# A nanobody against the helical face of phosphomevalonate kinase

A lone cysteine marks the site studied here on phosphomevalonate kinase from Microvirga. It sits in a helix among nonpolar side chains, with charged residues close by. The target sequence, which may represent only one domain, is: MTTFKIKSFADLEACFDEITEERLQDTARLLSSKGATDEEIRAEIAIQRQQFDRVKAEATGTARRGGESLQ

The starting binder is a nanobody (VHH): QVQLQESGGGLVQAGGSLRLSCAASGTLFGWIFMGWYRQAPGKEREFVATIIRDGRTIYADSVKGRFTISRDNAKNTVYLQMNSLKPEDTAVYYCAVVPDFPEFTLYWGQGTQVTVSS

The predicted pose of the binder on its target:
């Protein structure tokens, strides 16, 4: 279904994705400057991405449960 | 904690205008996302408009051209100017905010009623 996930929702989702990636890059830069290993950085990025995904889902009205589609 | 204070709702005739305000407090870091949603009786909450940190605005198709979102960063306040109101715009309007820091969560206001009579 392409039409009524609506241009406004697609724009909103894209904006959240852009903000998410910018903030994750900032996190990676900060941790790297403090000497974190690549593994430590990836672990923190995963935690933060999960939180951003929850916020995005709430803001766009799309509920998902652990990557599963609800029926 | 972020606290939201909404104002500006009321009763207006079709074709009229209202201006909603939402002041956010409790953070020194600003906000990433500040916007408006609405919920009519018996319907799901729907997105109306948002302004994001970089100044871009996003509107639902049903309100484009009639509603304008703006902000005053010095007051951490977002405004929704609603013109050419229709009975279909009748709903409780909720402010929503995602703070820039310290946590990534979506905060909601208590809502303000907008009623558009024909």
């Amino acid at each position: 279904m392409t039409t009524f996930k609506i241009k406004s929702f697609a724009d909103l989702e894209a904006c959240f994705d852009e903000i998410t990636e910018e903030r994750l890059q900032d996190t990676a830069r900060l941790l790297s400057s403090k000497g974190a290993t690549d593994e430590e950085i990836r672990a923190e990025i995963a935690i933060q991405r999960q939180q951003f995904d929850r916020v995005k889902a709430e803001a766009t009205g799309t509920a998902r449960r652990g990557g599963e589609s609800l029926q | 904690q972020v606290q939201l204070q909404e104002s500006g709702g009321g009763l207006v005739q079709a074709g009229g205008s209202l201006r909603l305000s939402c002041a956010a407090s409790g953070t020194l870091f600003g906000w990433i996302f500040m916007g408006w949603y609405r919920q009519a009786p018996g319907k799901e909450r729907e997105f109306v408009a948002t302004i994001i940190r970089d100044g871009r605005t996003i509107y639902a198709d049903s309100v484009k051209g009639r509603f304008t979102i703006s902000r005053d960063n010095a007051k951490n306040t977002v405004y929704l100017q609603m013109n050419s109101l229709k009975p279909e715009d009748t709903a409780v309007y909720y402010c929503a905010v995602v703070p820039d820091f310290p946590e990534f969560t979506l905060y909601w206001g208590q809502g303000t009623q907008v009623t558009v009579s024909s």

Residues are numbered sequentially along each chain, not by an antibody scheme. All structures and effects on binding are computed, and however plausible, none has been measured.

Initially, the nanobody's CDR1 and CDR2 cover the target's Leu12, Cys15, Phe16 and Ile19, while CDR3 reaches Arg23 and a second helical stretch from Gln51 to Ala59. Each mutant derives from, and is compared with, the best design so far, called the incumbent. Substitutions always refer to the binder.

## 1. I52F

Ile52, in CDR2, touches only the target's Cys15. Replacing it with phenylalanine yields a binder predicted to be tighter, and the mutant becomes the incumbent. The ring spans Leu12, Cys15, Phe16 and Ile19 of the target, probably filling a nonpolar patch that isoleucine left partly uncovered. Nearby, the binder's Arg53 exchanges its salt bridge to Glu22 for one to Asp26.

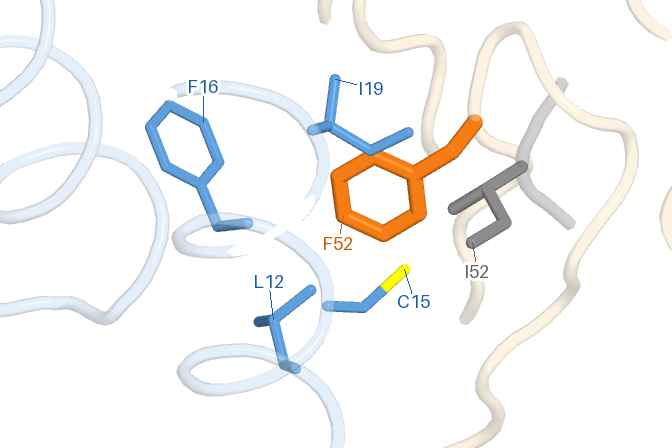
I52F is shown against target Leu12, Cys15, Phe16 and Ile19, with the old side chain gray, the new one orange and target residues blue. Each close-up shows one of several predicted models, with close polar atoms joined by dashes; the description keeps to bonds found in a majority of the models.

## 2. F52Y

This substitution adds a hydroxyl to the ring covering those four target residues. Computed affinity turns out much lower, so phenylalanine stays. Tyrosine keeps three of the partners but loses Phe16, and Arg53 lets go of the target's Asp26. A hydroxyl is costly to bury without a hydrogen-bond partner, which may explain why so similar a ring suits this patch poorly.

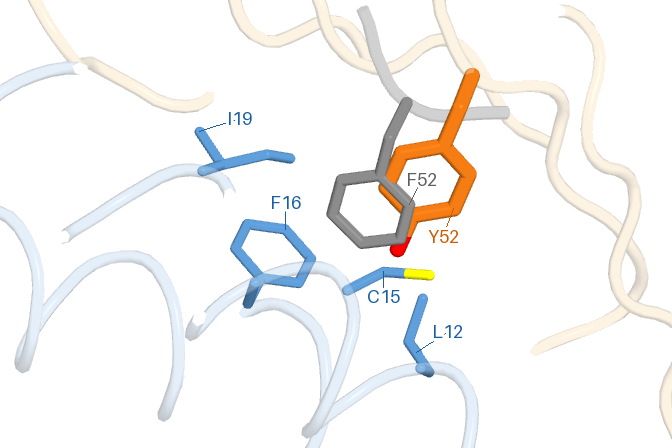
F52Y is shown with target Leu12, Cys15, Phe16 and Ile19.

## 3. I32L

In the incumbent, Ile32 of CDR1 rests against the target's Arg23 and Phe52. The leucine mutant probably binds better, according to the prediction, and is carried forward. Leu32 keeps both contacts and adds the target's Ile19, while Arg53 recovers its bridge to Glu22. Leucine branches farther from the backbone than isoleucine, and that shape seems to fit better between the helices.

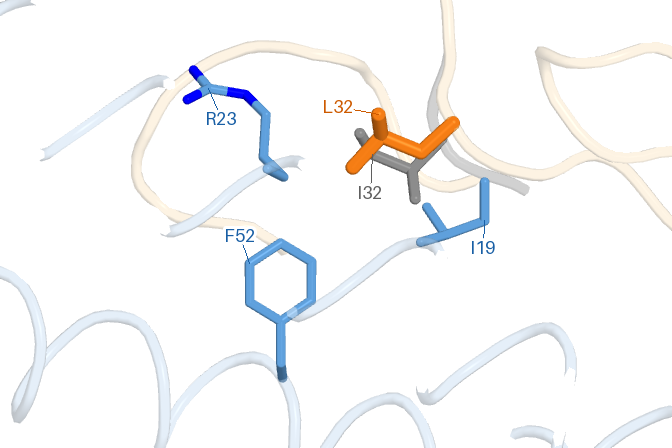
I32L is shown with target Ile19, Arg23 and Phe52.

## 4. R56N

Arg56 of CDR2 lies against the target's Cys15 and forms a salt bridge with Glu18. With asparagine here, predicted affinity shows a large decline, and the incumbent stands. Asn56 touches the target's Lys7 instead, and the binder's Thr57 makes backbone hydrogen bonds to Lys5 and Lys7. In this pose, the new bonds apparently fail to compensate for leaving Cys15 and Glu18 and for lost packing at Asp11 and Leu12.

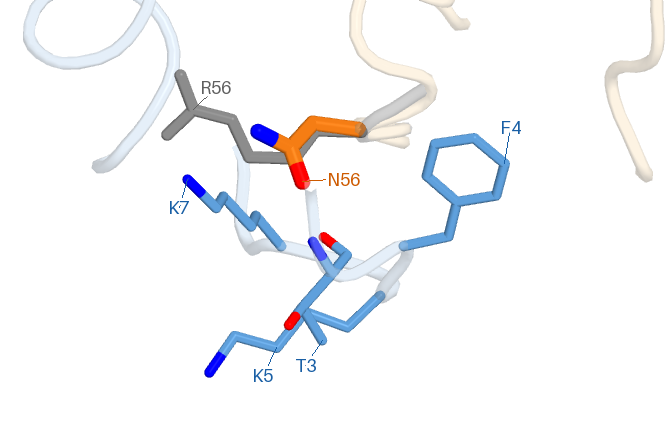
R56N is shown near target Phe4, Lys5 and Lys7, with the old binder laid onto the new pose.

## 5. V98I

Val98 of CDR3 only grazes the target's Val55. Enlarging it to isoleucine yields a binder expected to be looser, and valine is retained. Ile98 does pack against Phe16 and Val55 of the target, but the Arg53 bridge to Glu22 and the backbone hydrogen bond from the binder's Phe104 to Gln51 disappear. The extra bulk may displace better interactions than it creates.

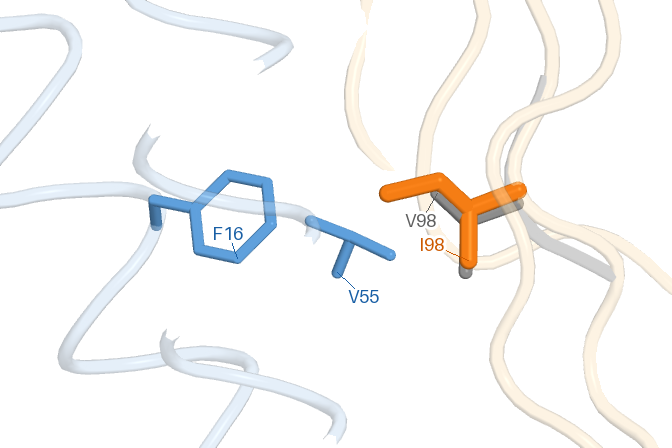
V98I is shown with target Phe16 and Val55.

## 6. T50V + D100M + P102S + L106H

In CDR2, Thr50 touches the target's Leu12. In CDR3, Asp100 pairs with Arg23, Pro102 brushes the same arginine, and Leu106 covers Val55, Glu58 and Ala59. Modelled affinity following these substitutions is far lower, and none is kept. No reliable pose emerges. Removing a salt bridge while making a hydrophobic contact more polar could be responsible, but the effects cannot be separated.

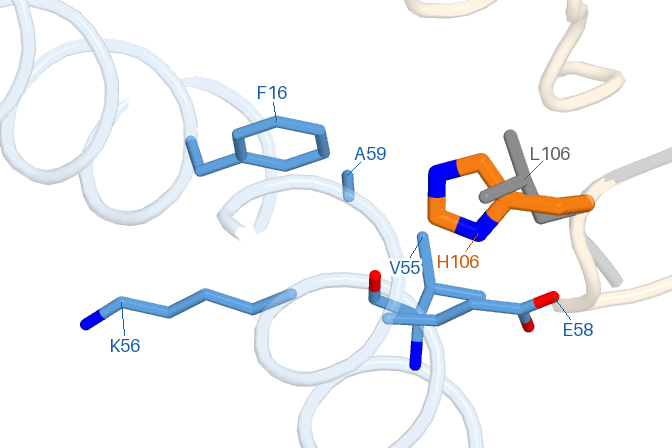
L106H is shown near target Val55, Glu58 and Ala59, with the mutant laid onto the earlier design's pose.

## 7. T50M + D54I + R56L + I58E

These substitutions all fall in CDR2, where Thr50 meets the target's Leu12, Asp54 skims Ile19, Arg56 engages Cys15 and Glu18, and Ile58 covers Ser8, Asp11, Leu12 and Cys15. The mutant is predicted to bind much worse than the incumbent and is discarded. Its placement is uncertain, although a glutamate beside the target's Asp11 and Leu12 would plausibly suffer both repulsion and desolvation.

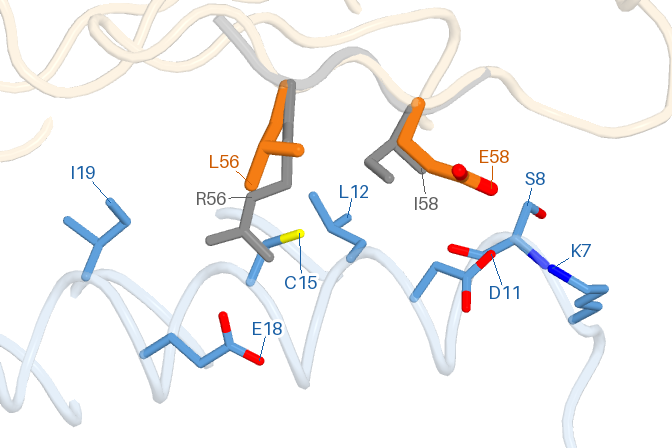
I58E and R56L are shown near target Asp11, Leu12, Cys15 and Glu18, with the mutant laid onto the earlier design's pose.

## 8. L32P + F33H + I58T + F104Y

Leu32 contacts the target's Ile19, Arg23 and Phe52, Phe33 meets Phe16, and Ile58 covers the region around Leu12. Phe104 packs against target Arg23, Gln48 and Phe52, with its backbone bonded to Gln51. The calculation indicates a steep fall in affinity, leaving the incumbent in place. The complex cannot be modelled with confidence, perhaps because several hydrophobic contacts become smaller or more polar at once.

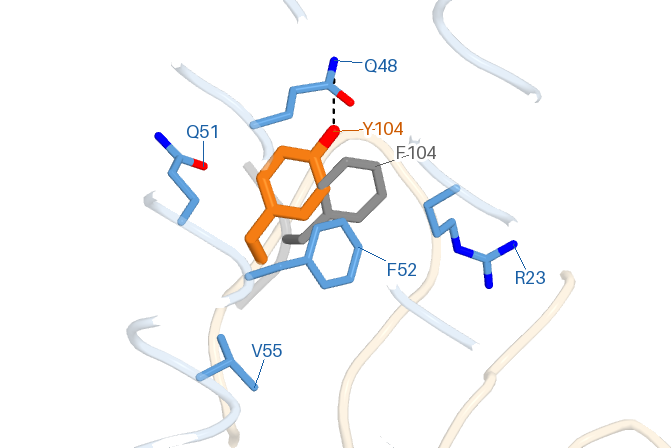
F104Y is shown with target Arg23, Gln48, Gln51, Phe52 and Val55.

## 9. F33G + R53L + R56L + L106S

Phe33 and Leu106 supply packing around the target's Phe16 and Ala59, while Arg53 and Arg56 pair with Glu22, Asp26 and Glu18. Replacing all four yields a far looser binder in the prediction, so the set is dropped. No dependable binding geometry is found. The combined loss of nonpolar surface and complementary charge is a likely cause.

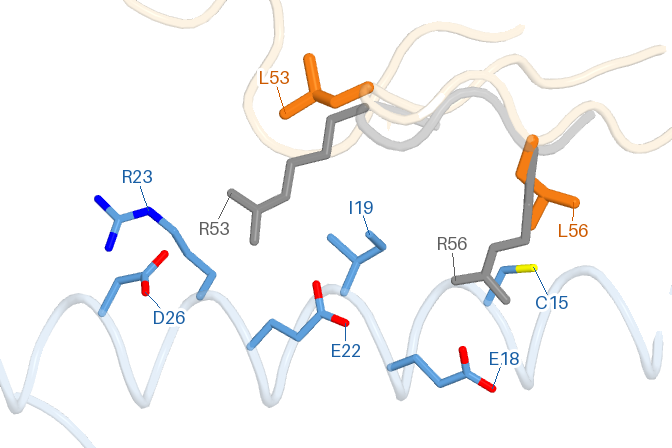
R56L and R53L are shown near target Glu18, Glu22 and Asp26, with the mutant laid onto the earlier design's pose.

## 10. F33L + R53Q + I58P + P102Q

Phe33 touches the target's Phe16, Arg53 bridges to Glu22 and Asp26, Ile58 extends from Ser8 to Cys15, and Pro102 lightly meets Arg23. Predicted affinity after these substitutions is much lower, and they are not adopted. Leu33 still reaches Phe16, but Gln53 forms no salt bridge, Pro58 loses Ser8, and Gln102 merely grazes Gln51. The binder's Phe104 also loses its Arg23 contact and its bond to Gln51. Any of these losses could contribute.

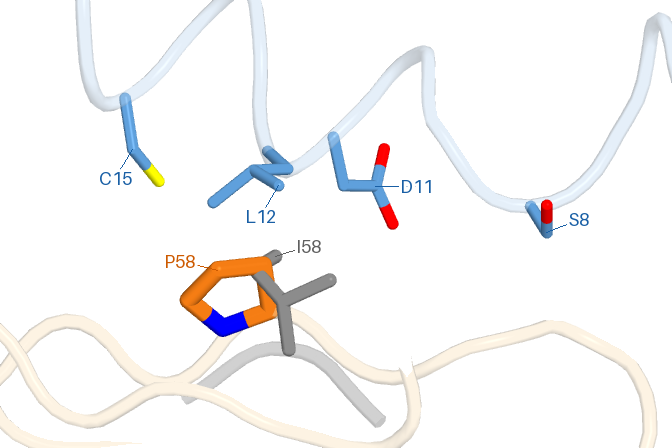
I58P is shown with target Ser8, Asp11, Leu12 and Cys15.

## 11. T57I

Thr57 of CDR2 has no stable contact with the target. Relative to the incumbent, the isoleucine mutant probably binds worse in the model and is set aside. Ile57 makes only glancing contact with the target's Phe4 and Ile6, while the binder's Asp54 comes close to the like-charged Glu22. That repulsion may outweigh the marginal packing.

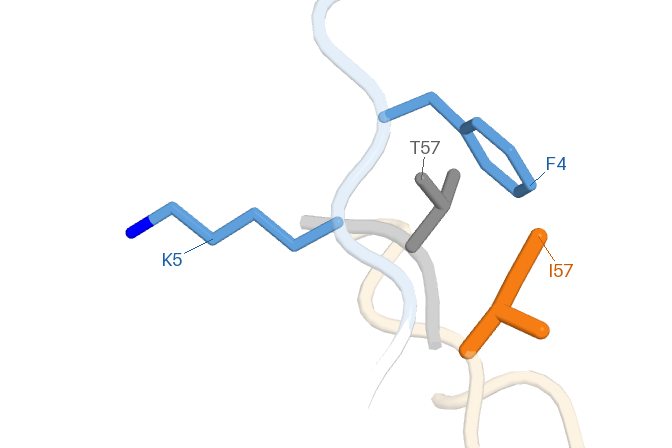
T57I is shown with target Phe4 and Lys5.

## 12. F101S

Phe101 of CDR3 likewise lacks a steady partner on the target. Serine brings a large decline in computed affinity, so phenylalanine remains. Ser101 scarcely reaches the target's Arg23, while Thr50 loses Leu12 and Phe104 trades its hydrogen bond to Gln51 for packing. Direct contacts at position 101 do not explain the result, and the ring may instead support the loop's shape.

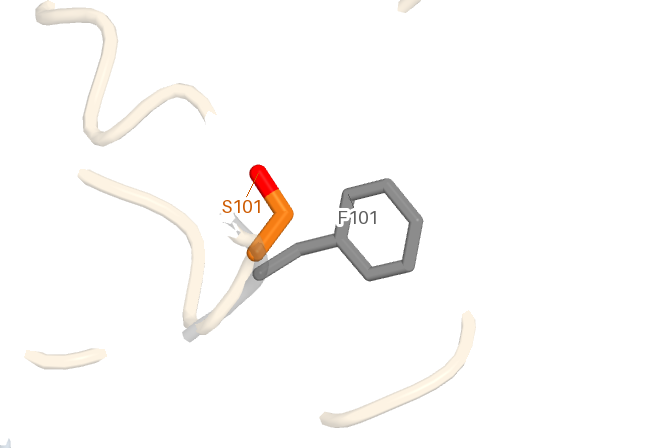
F101S is shown with no target residue close enough to be drawn.

## 13. F104L

Phe104 lies against the target's Arg23, Gln48 and Phe52 and bonds to Gln51 through its backbone. Leucine here yields a binder predicted to be looser, and the incumbent is unchanged. Leu104 packs against target Gln48, Gln51 and Phe52 but loses Arg23 and the hydrogen bond. The larger, flat ring seems better able to span the two helices.

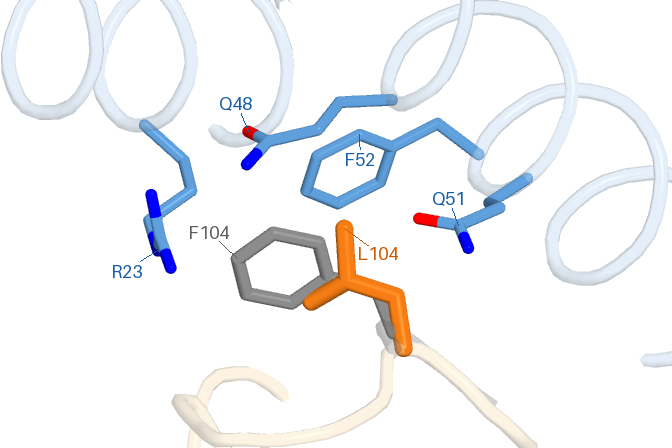
F104L is shown with target Arg23, Gln48, Gln51 and Phe52.

## 14. R53H

Arg53 forms salt bridges with the target's Glu22 and Asp26. Expected affinity with histidine turns out far lower, and arginine is kept. His53 settles against the target's Ile19 without either bridge, and the Phe104 bond to Gln51 is lost too. Shorter and mostly neutral, histidine is probably a poor partner for this acidic edge.

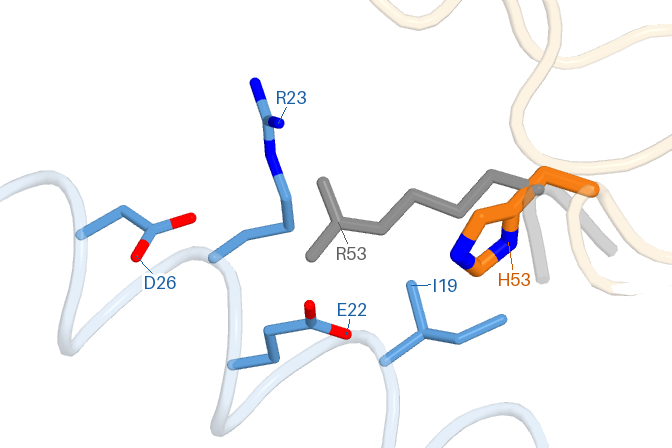
R53H is shown with target Ile19, Glu22, Arg23 and Asp26.

## 15. L28I + D54N + T57I + T105S

Leu28 of CDR1 and Thr57 make no lasting target contact, while Asp54 and CDR3's Thr105 just brush the target's Ile19 and Val55, respectively. This mutant is predicted to bind better and becomes the incumbent with all four substitutions. Asn54 now packs against Ile19, the other three positions engage the target no more than before, and Arg53 loses its bridge to Glu22. Removing a negative charge near an acidic surface may help, but D54N is not tested alone. T57I, unfavorable by itself earlier, is accommodated in this combination.

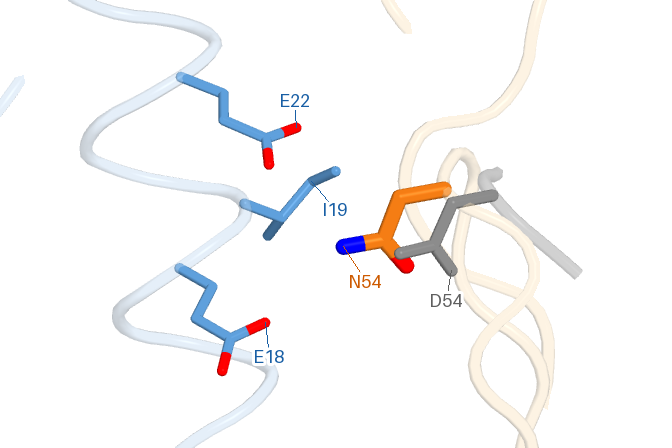
D54N is shown with target Glu18, Ile19 and Glu22.

## 16. L32H + F52G + F104V + L106I

Leu32 and Phe104 flank the target's Arg23, the binder's Phe52 covers the patch around Cys15, and Leu106 meets Glu58 and Ala59. The prediction is a sharp decline from the incumbent, which stays. His32 preserves the leucine's contacts and Ile106 adds the target's Val55. However, Gly52 leaves the patch almost bare, and Val104 loses Arg23, Gln48 and the bond to Gln51. Removing both rings is the likeliest explanation, consistent with mutants 1 and 13.

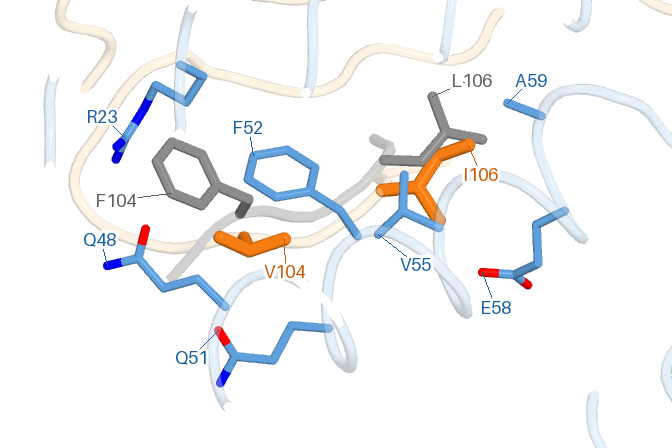
F104V and L106I are shown with target Arg23, Gln51, Phe52, Val55, Glu58 and Ala59.

## 17. R56N

This substitution recurs in the new background, where Arg56 still touches the target's Cys15 and pairs with Glu18. It yields a binder predicted to be about equivalent to the incumbent, which is retained. The pose shifts, bringing the framework against the target's Thr62 and Ala63. Asn56 touches Lys7 as in mutant 4, but now also keeps Cys15 and hydrogen-bonds to Glu18. The contrast suggests that engaging those two residues matters more than the charge itself.

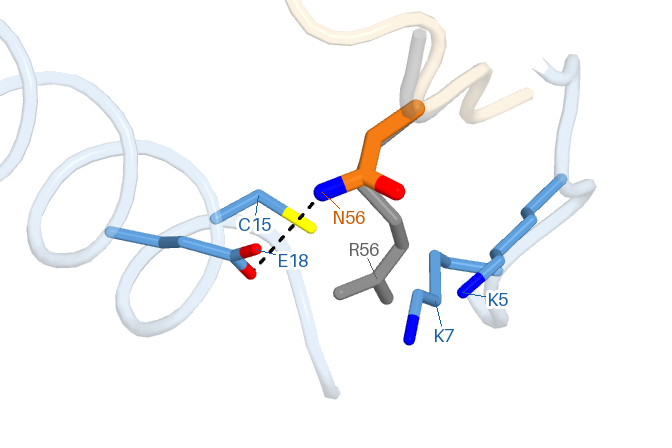
R56N is shown with target Lys5, Lys7, Cys15 and Glu18, with the old binder laid onto the new pose.

## 18. I58M + D100E + F104Y + L106D

Ile58 covers the target's Leu12 region, Asp100 and Phe104 both engage Arg23, and Leu106 rests on Glu58 and Ala59. Computed affinity following these substitutions is much lower, and none is carried forward. No trustworthy pose is obtained. Asp106 would probably be repelled by the target's Glu58, although the other changes may share responsibility.

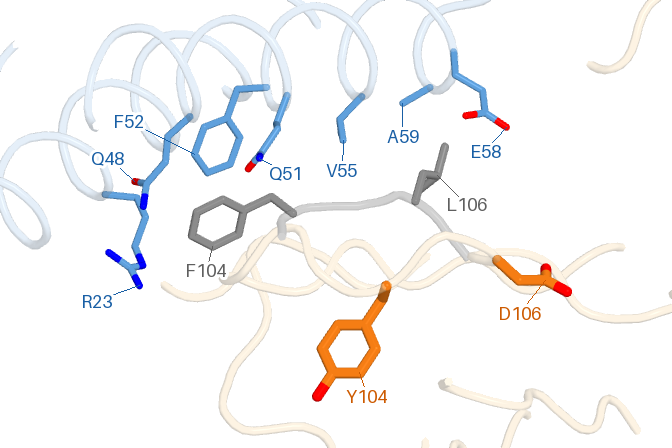
F104Y and L106D are shown near target Arg23, Phe52, Glu58 and Ala59, with the mutant laid onto the earlier design's pose.

## The resulting design

The best design overall is mutant 15, carrying L28I + I32L + I52F + D54N + T57I + T105S. Its interface is modelled with confidence, and it is predicted to bind far better than the starting nanobody. Its sequence is: QVQLQESGGGLVQAGGSLRLSCAASGTIFGWLFMGWYRQAPGKEREFVATIFRNGRIIYADSVKGRFTISRDNAKNTVYLQMNSLKPEDTAVYYCAVVPDFPEFSLYWGQGTQVTVSS

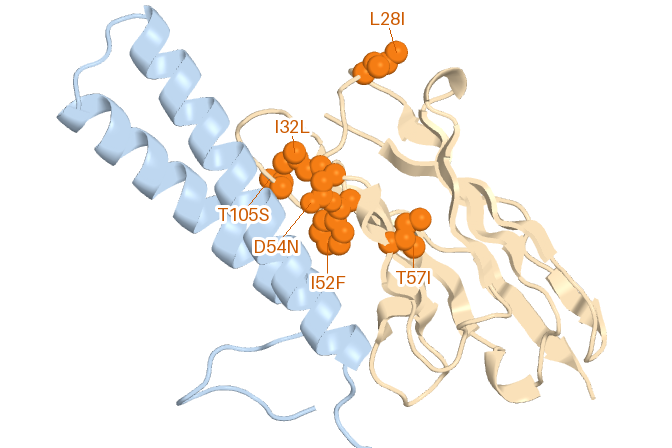
The whole final complex is shown with the target pale blue, the binder pale orange and side chains that differ from the start as orange spheres.

## What the target asks of a binder

The predictions favor a hydrophobic core fitted to the target's Leu12, Cys15, Phe16 and Ile19. The binder is best served by phenylalanine at position 52, leucine at 32, and phenylalanine at 104 with its backbone bond to Gln51 intact. Phe33, Ile58 and Leu106 extend this packing and Asp100 pairs with the target's Arg23, although these four are varied only in combinations. Framework residues Tyr37, Phe47 and Trp108 also contact the target but are never varied.

Along the target's acidic edge, the models favor arginine at binder position 53, reaching Asp26, and a side chain at 56 that engages both Cys15 and Glu18. Arginine does so in both backgrounds examined, asparagine in only one. A neutral residue at 54 may also help.

The predictions argue against a hydroxyl on the ring at 52, extra bulk at 98, and shrinking Phe104 or Phe101, even though the latter makes no steady contact. More tentatively, they discourage acidic side chains at 58 and 106, which would face the target's own carboxylates.